# Seating a helical minibinder on a DUF222 protein

The target is a DUF222 domain-containing protein from Kaistia, and the sequence here may cover just one domain. The binding site is largely helical, formed by the early part of the chain and a few residues much further along.

Target sequence: MTAEELADLVYEAERILRGDLYAVYSRDIATALVAHLNAAEDVASHVLAQLRTGEAKATTAEISQRLALVIGSNPSAGKGDAAVYGRMLAERVGAHEPTVGALEAACLRIMDTQTFLPSIAEVLTALKAEEAMQARWIVALARIPDARRGLLDAIAAEEQRTAERRTNVKRAMRWHLERGKDFPPRTVSEHDILAEVQAEMASDGVAPGSVPFVEGETWWQSVHVDG

Starting binder, 78 residues in three helices: SLFQDQLEFLAAGARFWKNRAKILARPEGRADFERAQELSREIGEARDEDPDGARYQALLREFIRERERVEAEVEAAE

Modelled complex:
Amino acid sequence: MTAEELADLVYEAERILRGDLYAVYSRDIATALVAHLNAAEDVASHVLAQLRTGEAKATTAEISQRLALVIGSNPSAGKGDAAVYGRMLAERVGAHEPTVGALEAACLRIMDTQTFLPSIAEVLTALKAEEAMQARWIVALARIPDARRGLLDAIAAEEQRTAERRTNVKRAMRWHLERGKDFPPRTVSEHDILAEVQAEMASDGVAPGSVPFVEGETWWQSVHVDG
Amino acid sequence: SLFQDQLEFLAAGARFWKNRAKILARPEGRADFERAQELSREIGEARDEDPDGARYQALLREFIRERERVEAEVEAAE
Repeated sequence: MTAEELADLVYEAERILRGDLYAVYSRDIATALVAHLNAAEDVASHVLAQLRTGEAKATTAEISQRLALVIGSNPSAGKGDAAVYGRMLAERVGAHEPTVGALEAACLRIMDTQTFLPSIAEVLTALKAEEAMQARWIVALARIPDARRGLLDAIAAEEQRTAERRTNVKRAMRWHLERGKDFPPRTVSEHDILAEVQAEMASDGVAPGSVPFVEGETWWQSVHVDG
Repeated sequence: SLFQDQLEFLAAGARFWKNRAKILARPEGRADFERAQELSREIGEARDEDPDGARYQALLREFIRERERVEAEVEAAE
């Protein structure tokens, strides 16, 4: 589970828009993705706001408080050793000027996953990892609104292309019937019919848009067109 | 935590959509997408009611569990 997986969602939304949605996956699947992206945008806005608040630099007091919880949750041998360790740890953590969000997350992870006092190197490693992970999440979450808008725009564009294609099929079928040709009474794909008739029109030098089309005519009701 | 559940919800959603072709190849695939759509709608509604509420958090966890179940089934079929 990573911010890279979320960034992949943005990329996959773009890929779906370029073809997969139209050819293989139904409009119902695109609707499900939009519903998910609507919920994801709402959730992401709250998470992003919290992550951005956490980008503030931790104060010396916040550093001391959080490190004291880590030390106090794992009392070990010798109070004197813990006091020296705690001072050195606070100095080394402070030198890195950590963000509040990364400090909190690193300390919680250490307390939840370790039964012994961590080394200074382990604390600094956890801190750097949390800062890097939160930065990647901020970038990925910030892209969700644009991905949602892009998907909605592409669904609308594909619906318009589908409507135009169906209109062109009807024009091509009218031209074909006006030339006294019969269509077989069978179920065929819209694409197969359009391709066949357009190739014949091109062979005769007839532009597809030159055939009149009148909405509401029923002559094509005798011909199956499967979309 | 709620924060962690929200991150896991987002990541689980991303993995689910990345795997959509494998999911749809199964007879159950459309039902899995219908369930995902309904949970997403309910999550939005629950969040609008109370973004710190138990129902919202429970729905996030249900979404995560359902997506992980589907992922396990897809992986086992490979």

Every structure and change in binding described here is computed, not measured. Each candidate is made from the working design, the best binder so far, and compared with it.

## 1. Phe3 to Leu

Q: Phe3, in the binder's first helix, rests against target Val47, Gln50 and Leu51. Gain, loss or no change from Phe3 to Leu?

A: A large predicted loss. Leucine keeps only target Val47, suggesting that it cannot span this patch as the aromatic ring does.

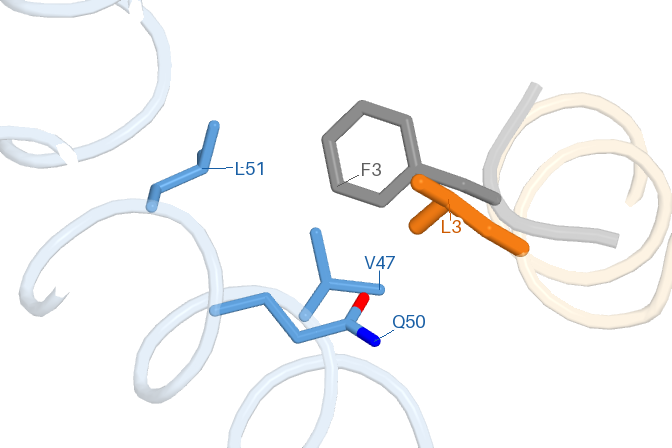
Phe3 to Leu, with the old side chain gray, the new one orange, and target Val47, Gln50 and Leu51 blue. Here and below, any dashes link polar atoms that lie close in one sampled model; the text counts only contacts that most of the models share.

## 2. Leu10 to Phe

Q: Further along that helix, binder Leu10 nestles against target Ala40 and Val43. How does Leu10 to Phe affect the bound state?

A: The modelled bound state is strongly destabilised, and no reliable pose emerges. The ring may be too bulky for the space leucine occupies.

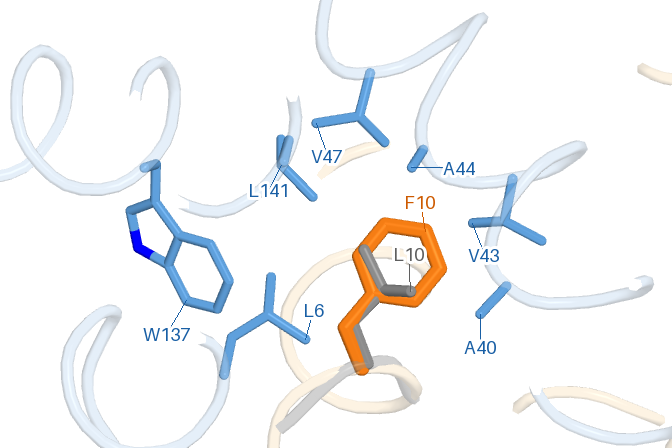
Leu10 to Phe, overlaid on the earlier pose near target Ala40, Val43, Ala44 and Leu141.

## 3. Ala14 to Ser

Q: Binder Ala14, in the first helix, only grazes target Glu5 and Leu9. Would Ala14 to Ser bind less well than the working design?

A: No, it is predicted to bind better. Serine hydrogen-bonds to the backbone of target Glu5, and binder Leu10 gains contact with target Ala44. The hydroxyl probably anchors the helix while adding little bulk. Ser14 joins the working design.

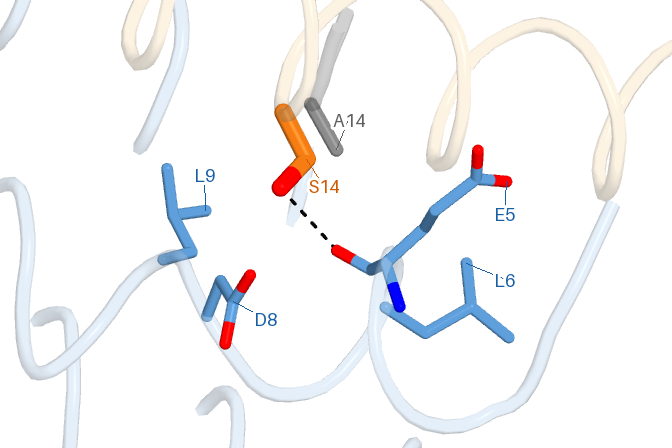
Ala14 to Ser beside target Glu5, Leu6, Asp8 and Leu9.

## 4. Arg15 to Glu

Q: Next door, binder Arg15 forms a salt bridge with target Glu5. Is Arg15 to Glu a gain, a loss or neither?

A: A large computed loss. Glu15 finds no lasting partner, and binder Trp17 and Arg20 lose some packing. The likely cause is that an attractive charge pair becomes two acids.

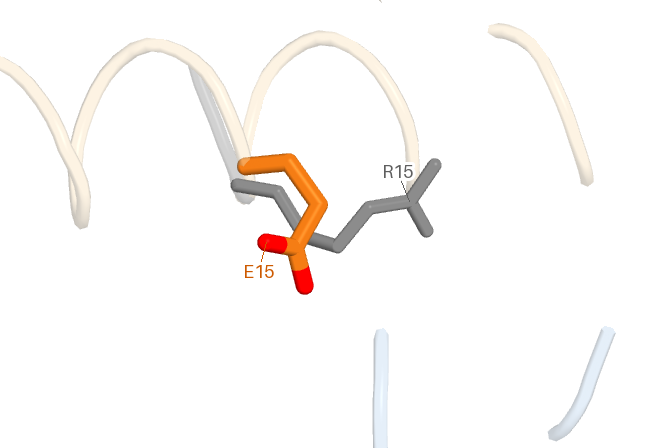
Arg15 to Glu, with the earlier binder overlaid on the new pose.

## 5. Ser40 to Asn

Q: Ser40, in the binder's second helix, touches target Ala35 and His36. What does Ser40 to Asn do to the bound state?

A: It is predicted to destabilise it. Asparagine keeps both neighbours, reaches target Ala39 and hydrogen-bonds to target His36, so the contacts do not explain the loss.

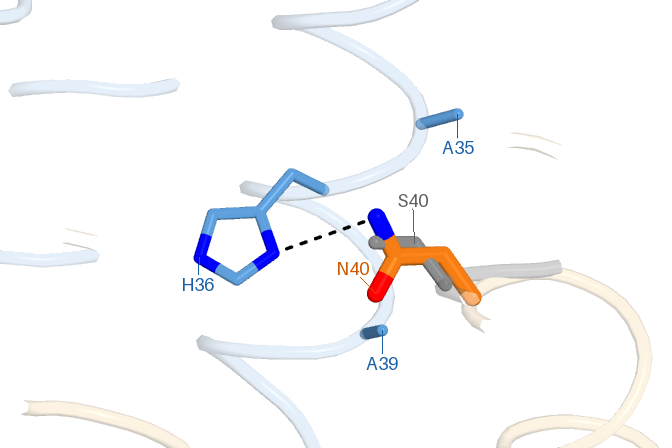
Ser40 to Asn beside target Ala35, His36 and Ala39.

## 6. Phe3 to Val

Q: Binder Phe3 now touches target Trp137 as well as Val47, Gln50 and Leu51. Would Phe3 to Val bind less well?

A: Yes, weaker binding is predicted. Valine touches only target Gln50, and seems too short to cover the hydrophobic residues around it.

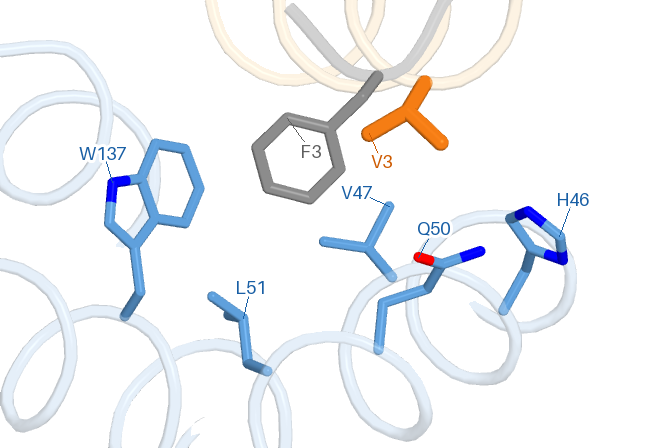
Phe3 to Val near target Val47, Gln50, Leu51 and Trp137.

## 7. Phe3 to Leu, with Ser14 present

Q: Binder Phe3 starts with those same partners. Gain, loss or no change from Phe3 to Leu, now that the binder carries Ser14?

A: A large predicted loss. Leucine again holds only target Val47. The pose also shifts, and binder Arg15 loses its salt bridge to target Glu5. Lost coverage probably contributes, though size alone cannot explain why leucine fares worse than valine.

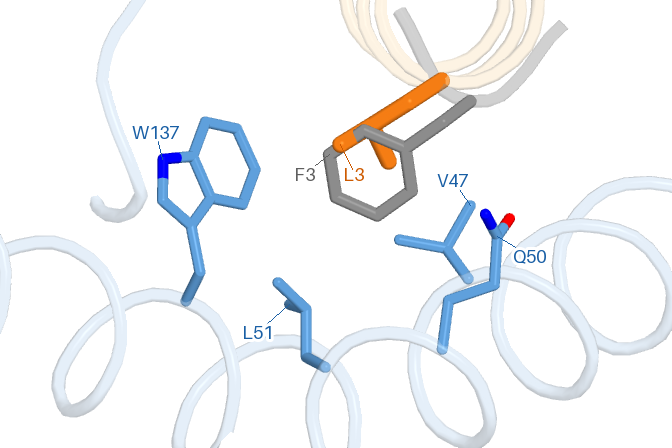
Phe3 to Leu near target Val47, Gln50, Leu51 and Trp137.

## 8. Leu10 to Lys and Ser40 to Asn

Q: Binder Leu10 sits against target Ala40, Val43 and Ala44, and binder Ser40 against target Ala35 and His36. How do Leu10 to Lys and Ser40 to Asn affect the bound state?

A: The computed bound state is greatly destabilised, leaving the binder's placement uncertain. Burying lysine's charge among nonpolar residues is a plausible cause, but Asn40 is unfavourable alone and may share the blame.

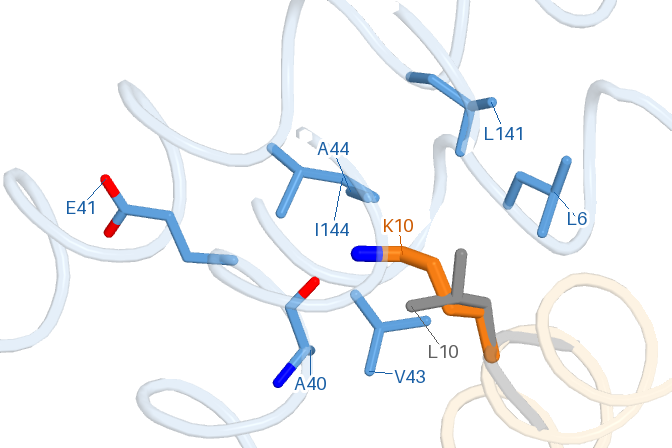
Leu10 to Lys, overlaid on the earlier pose near target Ala40, Val43 and Ala44.

## 9. Phe3 to Tyr and Phe63 to Leu

Q: Binder Phe3 covers the patch around target Val47, while Phe63, in the binder's third helix, leans on target His36. Do Phe3 to Tyr and Phe63 to Leu bring gain, loss or no change?

A: A large modelled loss, without a dependable pose. Tyrosine's hydroxyl may suit the patch poorly, or target His36 may need its aromatic neighbour. This pair cannot separate the two.

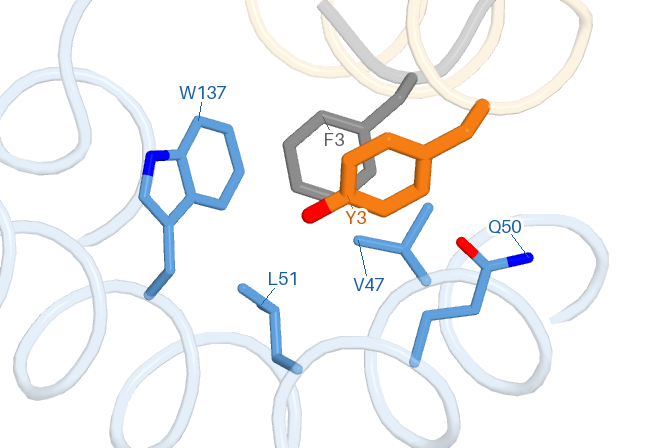
Phe3 to Tyr near target Val47, Gln50, Leu51 and Trp137.

## 10. Glu8 to Gln and Ala11 to Arg

Q: In the binder's first helix, Glu8 brushes target Met1 and Ala11 rests on it. Would Glu8 to Gln with Ala11 to Arg bind less well?

A: Yes, predicted binding is much weaker. Both new side chains touch target Met1, and Arg11 adds a salt bridge to target Glu5. These favourable-looking contacts leave the loss unexplained.

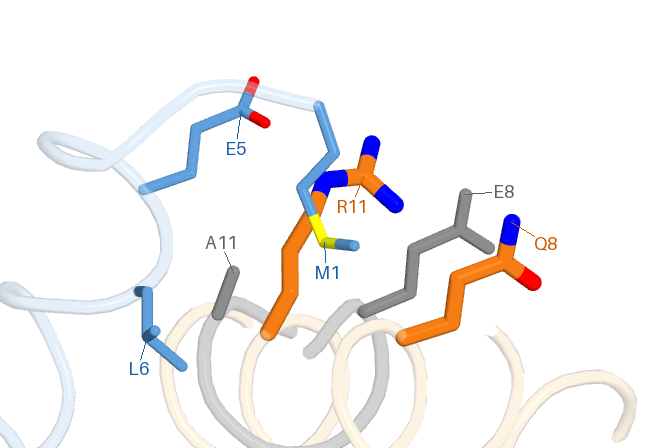
Ala11 to Arg and Glu8 to Gln beside target Met1, Glu5 and Leu6.

## 11. Trp17 to His and Leu24 to Arg

Q: Later in that helix, binder Trp17 spans target Ile29, Ala32, Leu33 and His36, and binder Leu24 meets target Tyr25 and Ile29. What is the impact of Trp17 to His and Leu24 to Arg on the bound state?

A: The modelled bound state is essentially unaltered. His17 keeps all but target Ile29. Arg24 touches that isoleucine and forms a salt bridge with target Asp28, while binder Arg30 loses its own bridge there. The effects may be small or may cancel, and neither substitution is kept.

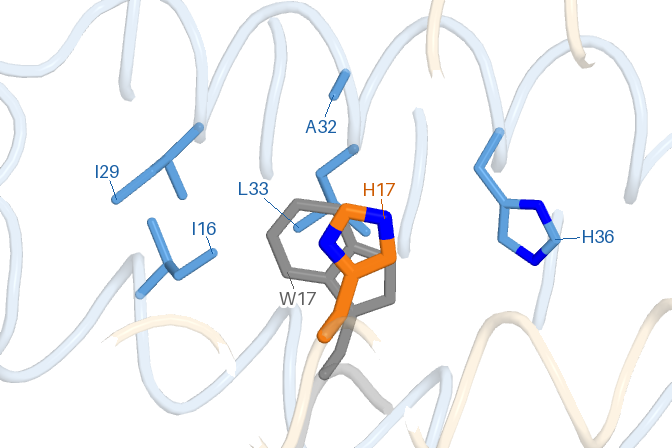
Trp17 to His near target Ile29, Ala32, Leu33 and His36.

## 12. Leu10 to Arg

Q: Binder Leu10 still lies against target Ala40, Val43 and Ala44. Gain, loss or no change from Leu10 to Arg?

A: A large predicted loss, with no trustworthy placement of the binder. This time the charged residue comes alone, strengthening the inference that this spot needs a nonpolar side chain of modest size.

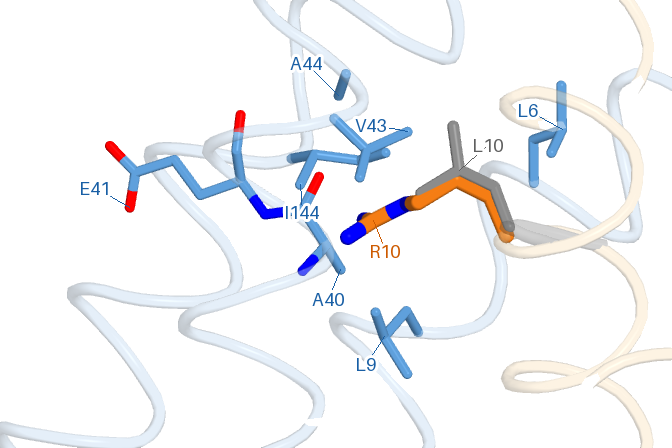
Leu10 to Arg, overlaid on the earlier pose near target Ala40, Val43 and Ala44.

## 13. Trp17 to Phe and Ser40 to Tyr

Q: Binder Trp17 contacts target Ile29, Ala32, Leu33 and His36, and binder Ser40 contacts target Ala35 and His36. Would Trp17 to Phe with Ser40 to Tyr bind less well?

A: Yes, it is expected to bind far less well. Phe17 retains only target Leu33. Tyr40 adds target Ala39 and a hydrogen bond to target His36, but binder Phe63 loses that histidine. Reduced packing at binder position 17 or crowding by tyrosine could be responsible.

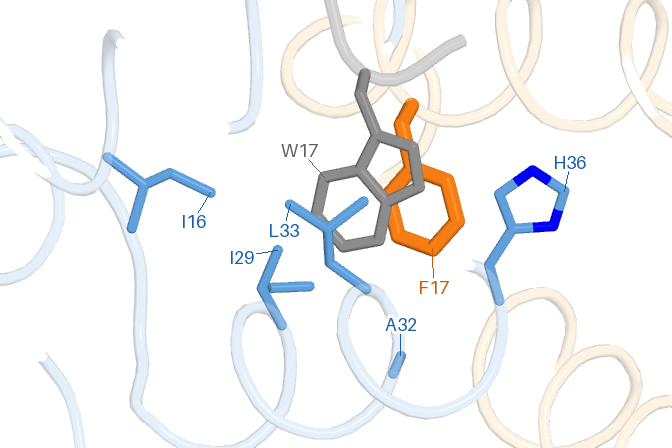
Trp17 to Phe near target Ile29, Ala32, Leu33 and His36.

## 14. Lys18 to Asp

Q: Binder Lys18, in the first helix, makes a salt bridge with target Asp8 and lies against target Glu12. How does Lys18 to Asp affect the bound state?

A: It is predicted to destabilise it severely, and no convincing pose is found. Aspartate would face two target acids, making repulsion a likely reason.

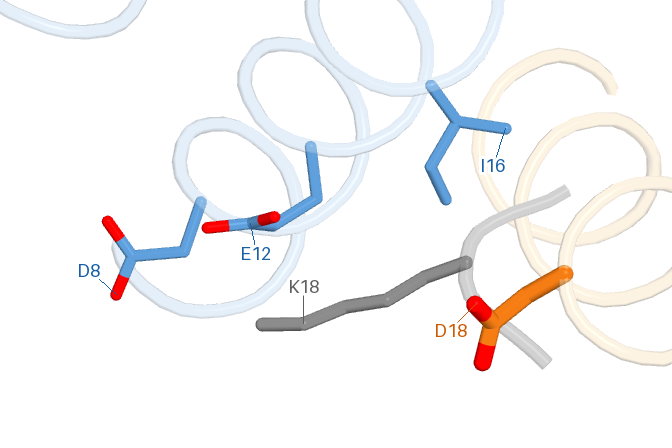
Lys18 to Asp near target Asp8, Glu12 and Ile16.

## 15. Gly44 to Leu and Tyr56 to Arg

Q: Binder Gly44, in the second helix, has no consistent target contact, and binder Tyr56, in the third, just skims target Val43. Gain, loss or no change from Gly44 to Leu with Tyr56 to Arg?

A: A predicted gain. Leu44 settles against target Asn38 and Asp42, and Arg56 forms a salt bridge with that aspartate. An unfavourable approach between binder Asp48 and target Asp42 also disappears. Added packing, better charge pairing and leucine's greater helix preference may all help, so neither substitution gets sole credit. Both are carried forward.

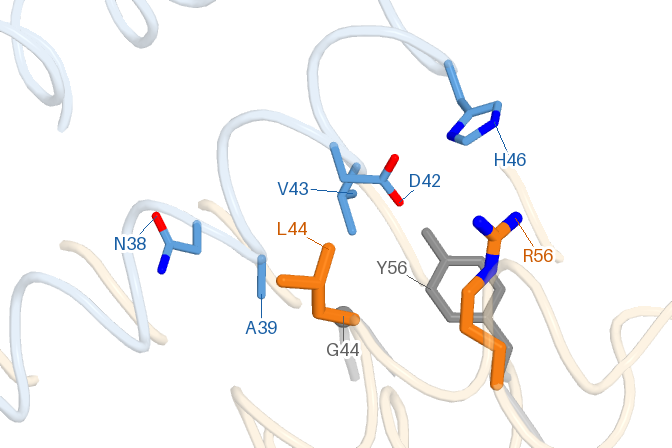
Tyr56 to Arg and Gly44 to Leu near target Asn38, Ala39, Asp42 and Val43.

## 16. Ser40 to Thr

Q: Binder Ser40 remains beside target Ala35 and His36. Would Ser40 to Thr bind less well than the working design?

A: No, its computed binding is better. Threonine hydrogen-bonds to target His36 and trades target Ala35 for Ala39. Asparagine makes that hydrogen bond too, so the bond alone is no explanation. Threonine's compact shape may fit better, though the surrounding binder has also changed. Thr40 is kept.

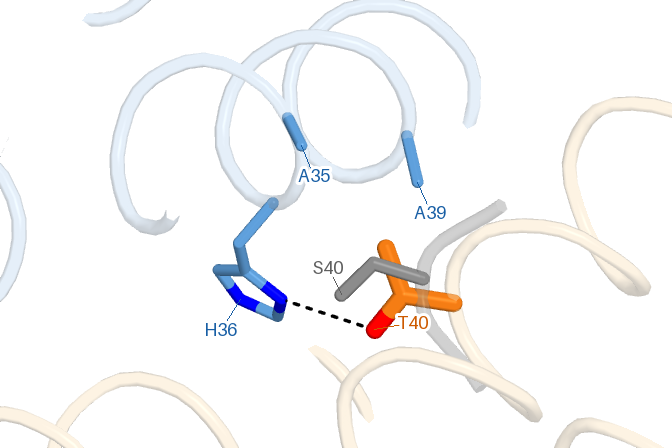
Ser40 to Thr beside target Ala35, His36 and Ala39.

## 17. Phe3 to Arg and Trp17 to Phe

Q: Binder Phe3 now covers target Val47, Gln50 and Leu51, and binder Trp17 meets target Leu9, Ala32, Leu33 and His36. What do Phe3 to Arg and Trp17 to Phe do to the bound state?

A: They destabilise the modelled complex. Arg3 keeps only target Val47, and Phe17 loses target Leu9. Reduced hydrophobic coverage at either position could account for it.

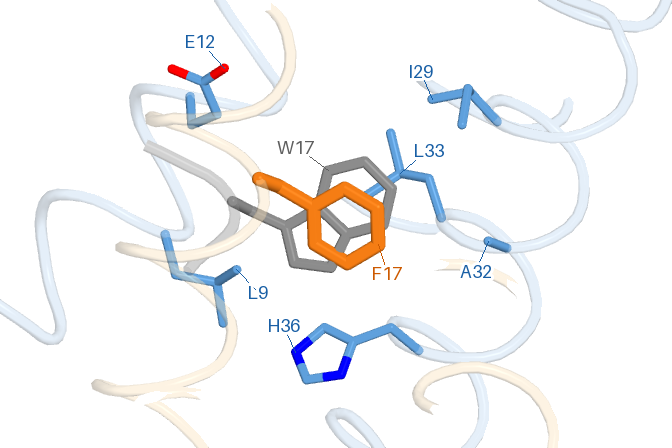
Trp17 to Phe near target Leu9, Ala32, Leu33 and His36.

## The resulting design

The best design carries Ala14 to Ser, Ser40 to Thr, Gly44 to Leu and Tyr56 to Arg. It is predicted to bind far better than the starting binder, with a confidently modelled interface.

Final sequence: SLFQDQLEFLAAGSRFWKNRAKILARPEGRADFERAQELTREILEARDEDPDGARRQALLREFIRERERVEAEVEAAE

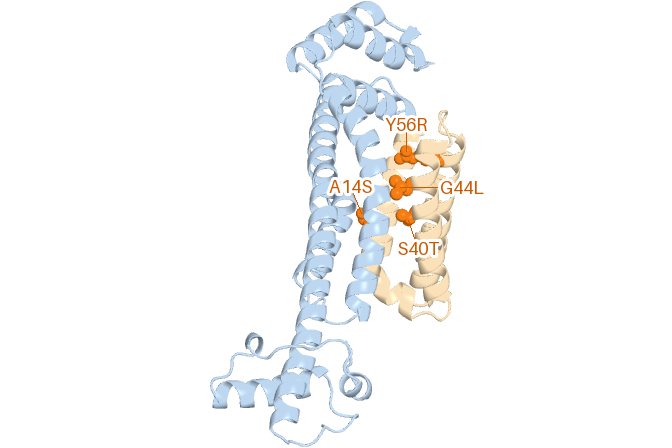
The whole final complex, with the target pale blue, the binder pale orange and the substituted side chains as orange spheres.

## What this target wants from a binder

The predictions favour a hydrophobic stripe along the binder's first helix: Phe3 over target Val47 and Leu51, Leu10 against target Ala40, Val43 and Ala44, and Trp17 beside target Leu33 and His36. The case for tryptophan is least certain, since it is only changed in pairs and one pair tolerates histidine.

They also favour positive charges facing the target's acids, with binder Arg15 at target Glu5 and binder Lys18 at target Asp8. Binder Arg56 and Leu44 are favoured together around target Asp42. Small hydroxyl side chains suit binder positions 14 and 40, where they reach the target's backbone and its His36 respectively.

The predictions argue against shrinking binder Phe3, putting a charge or a bulky ring at binder position 10, and reversing the charge of binder Arg15 or Lys18. An extra hydrogen bond or salt bridge is not enough reason to keep a substitution, since several candidates gain one and still lose predicted binding.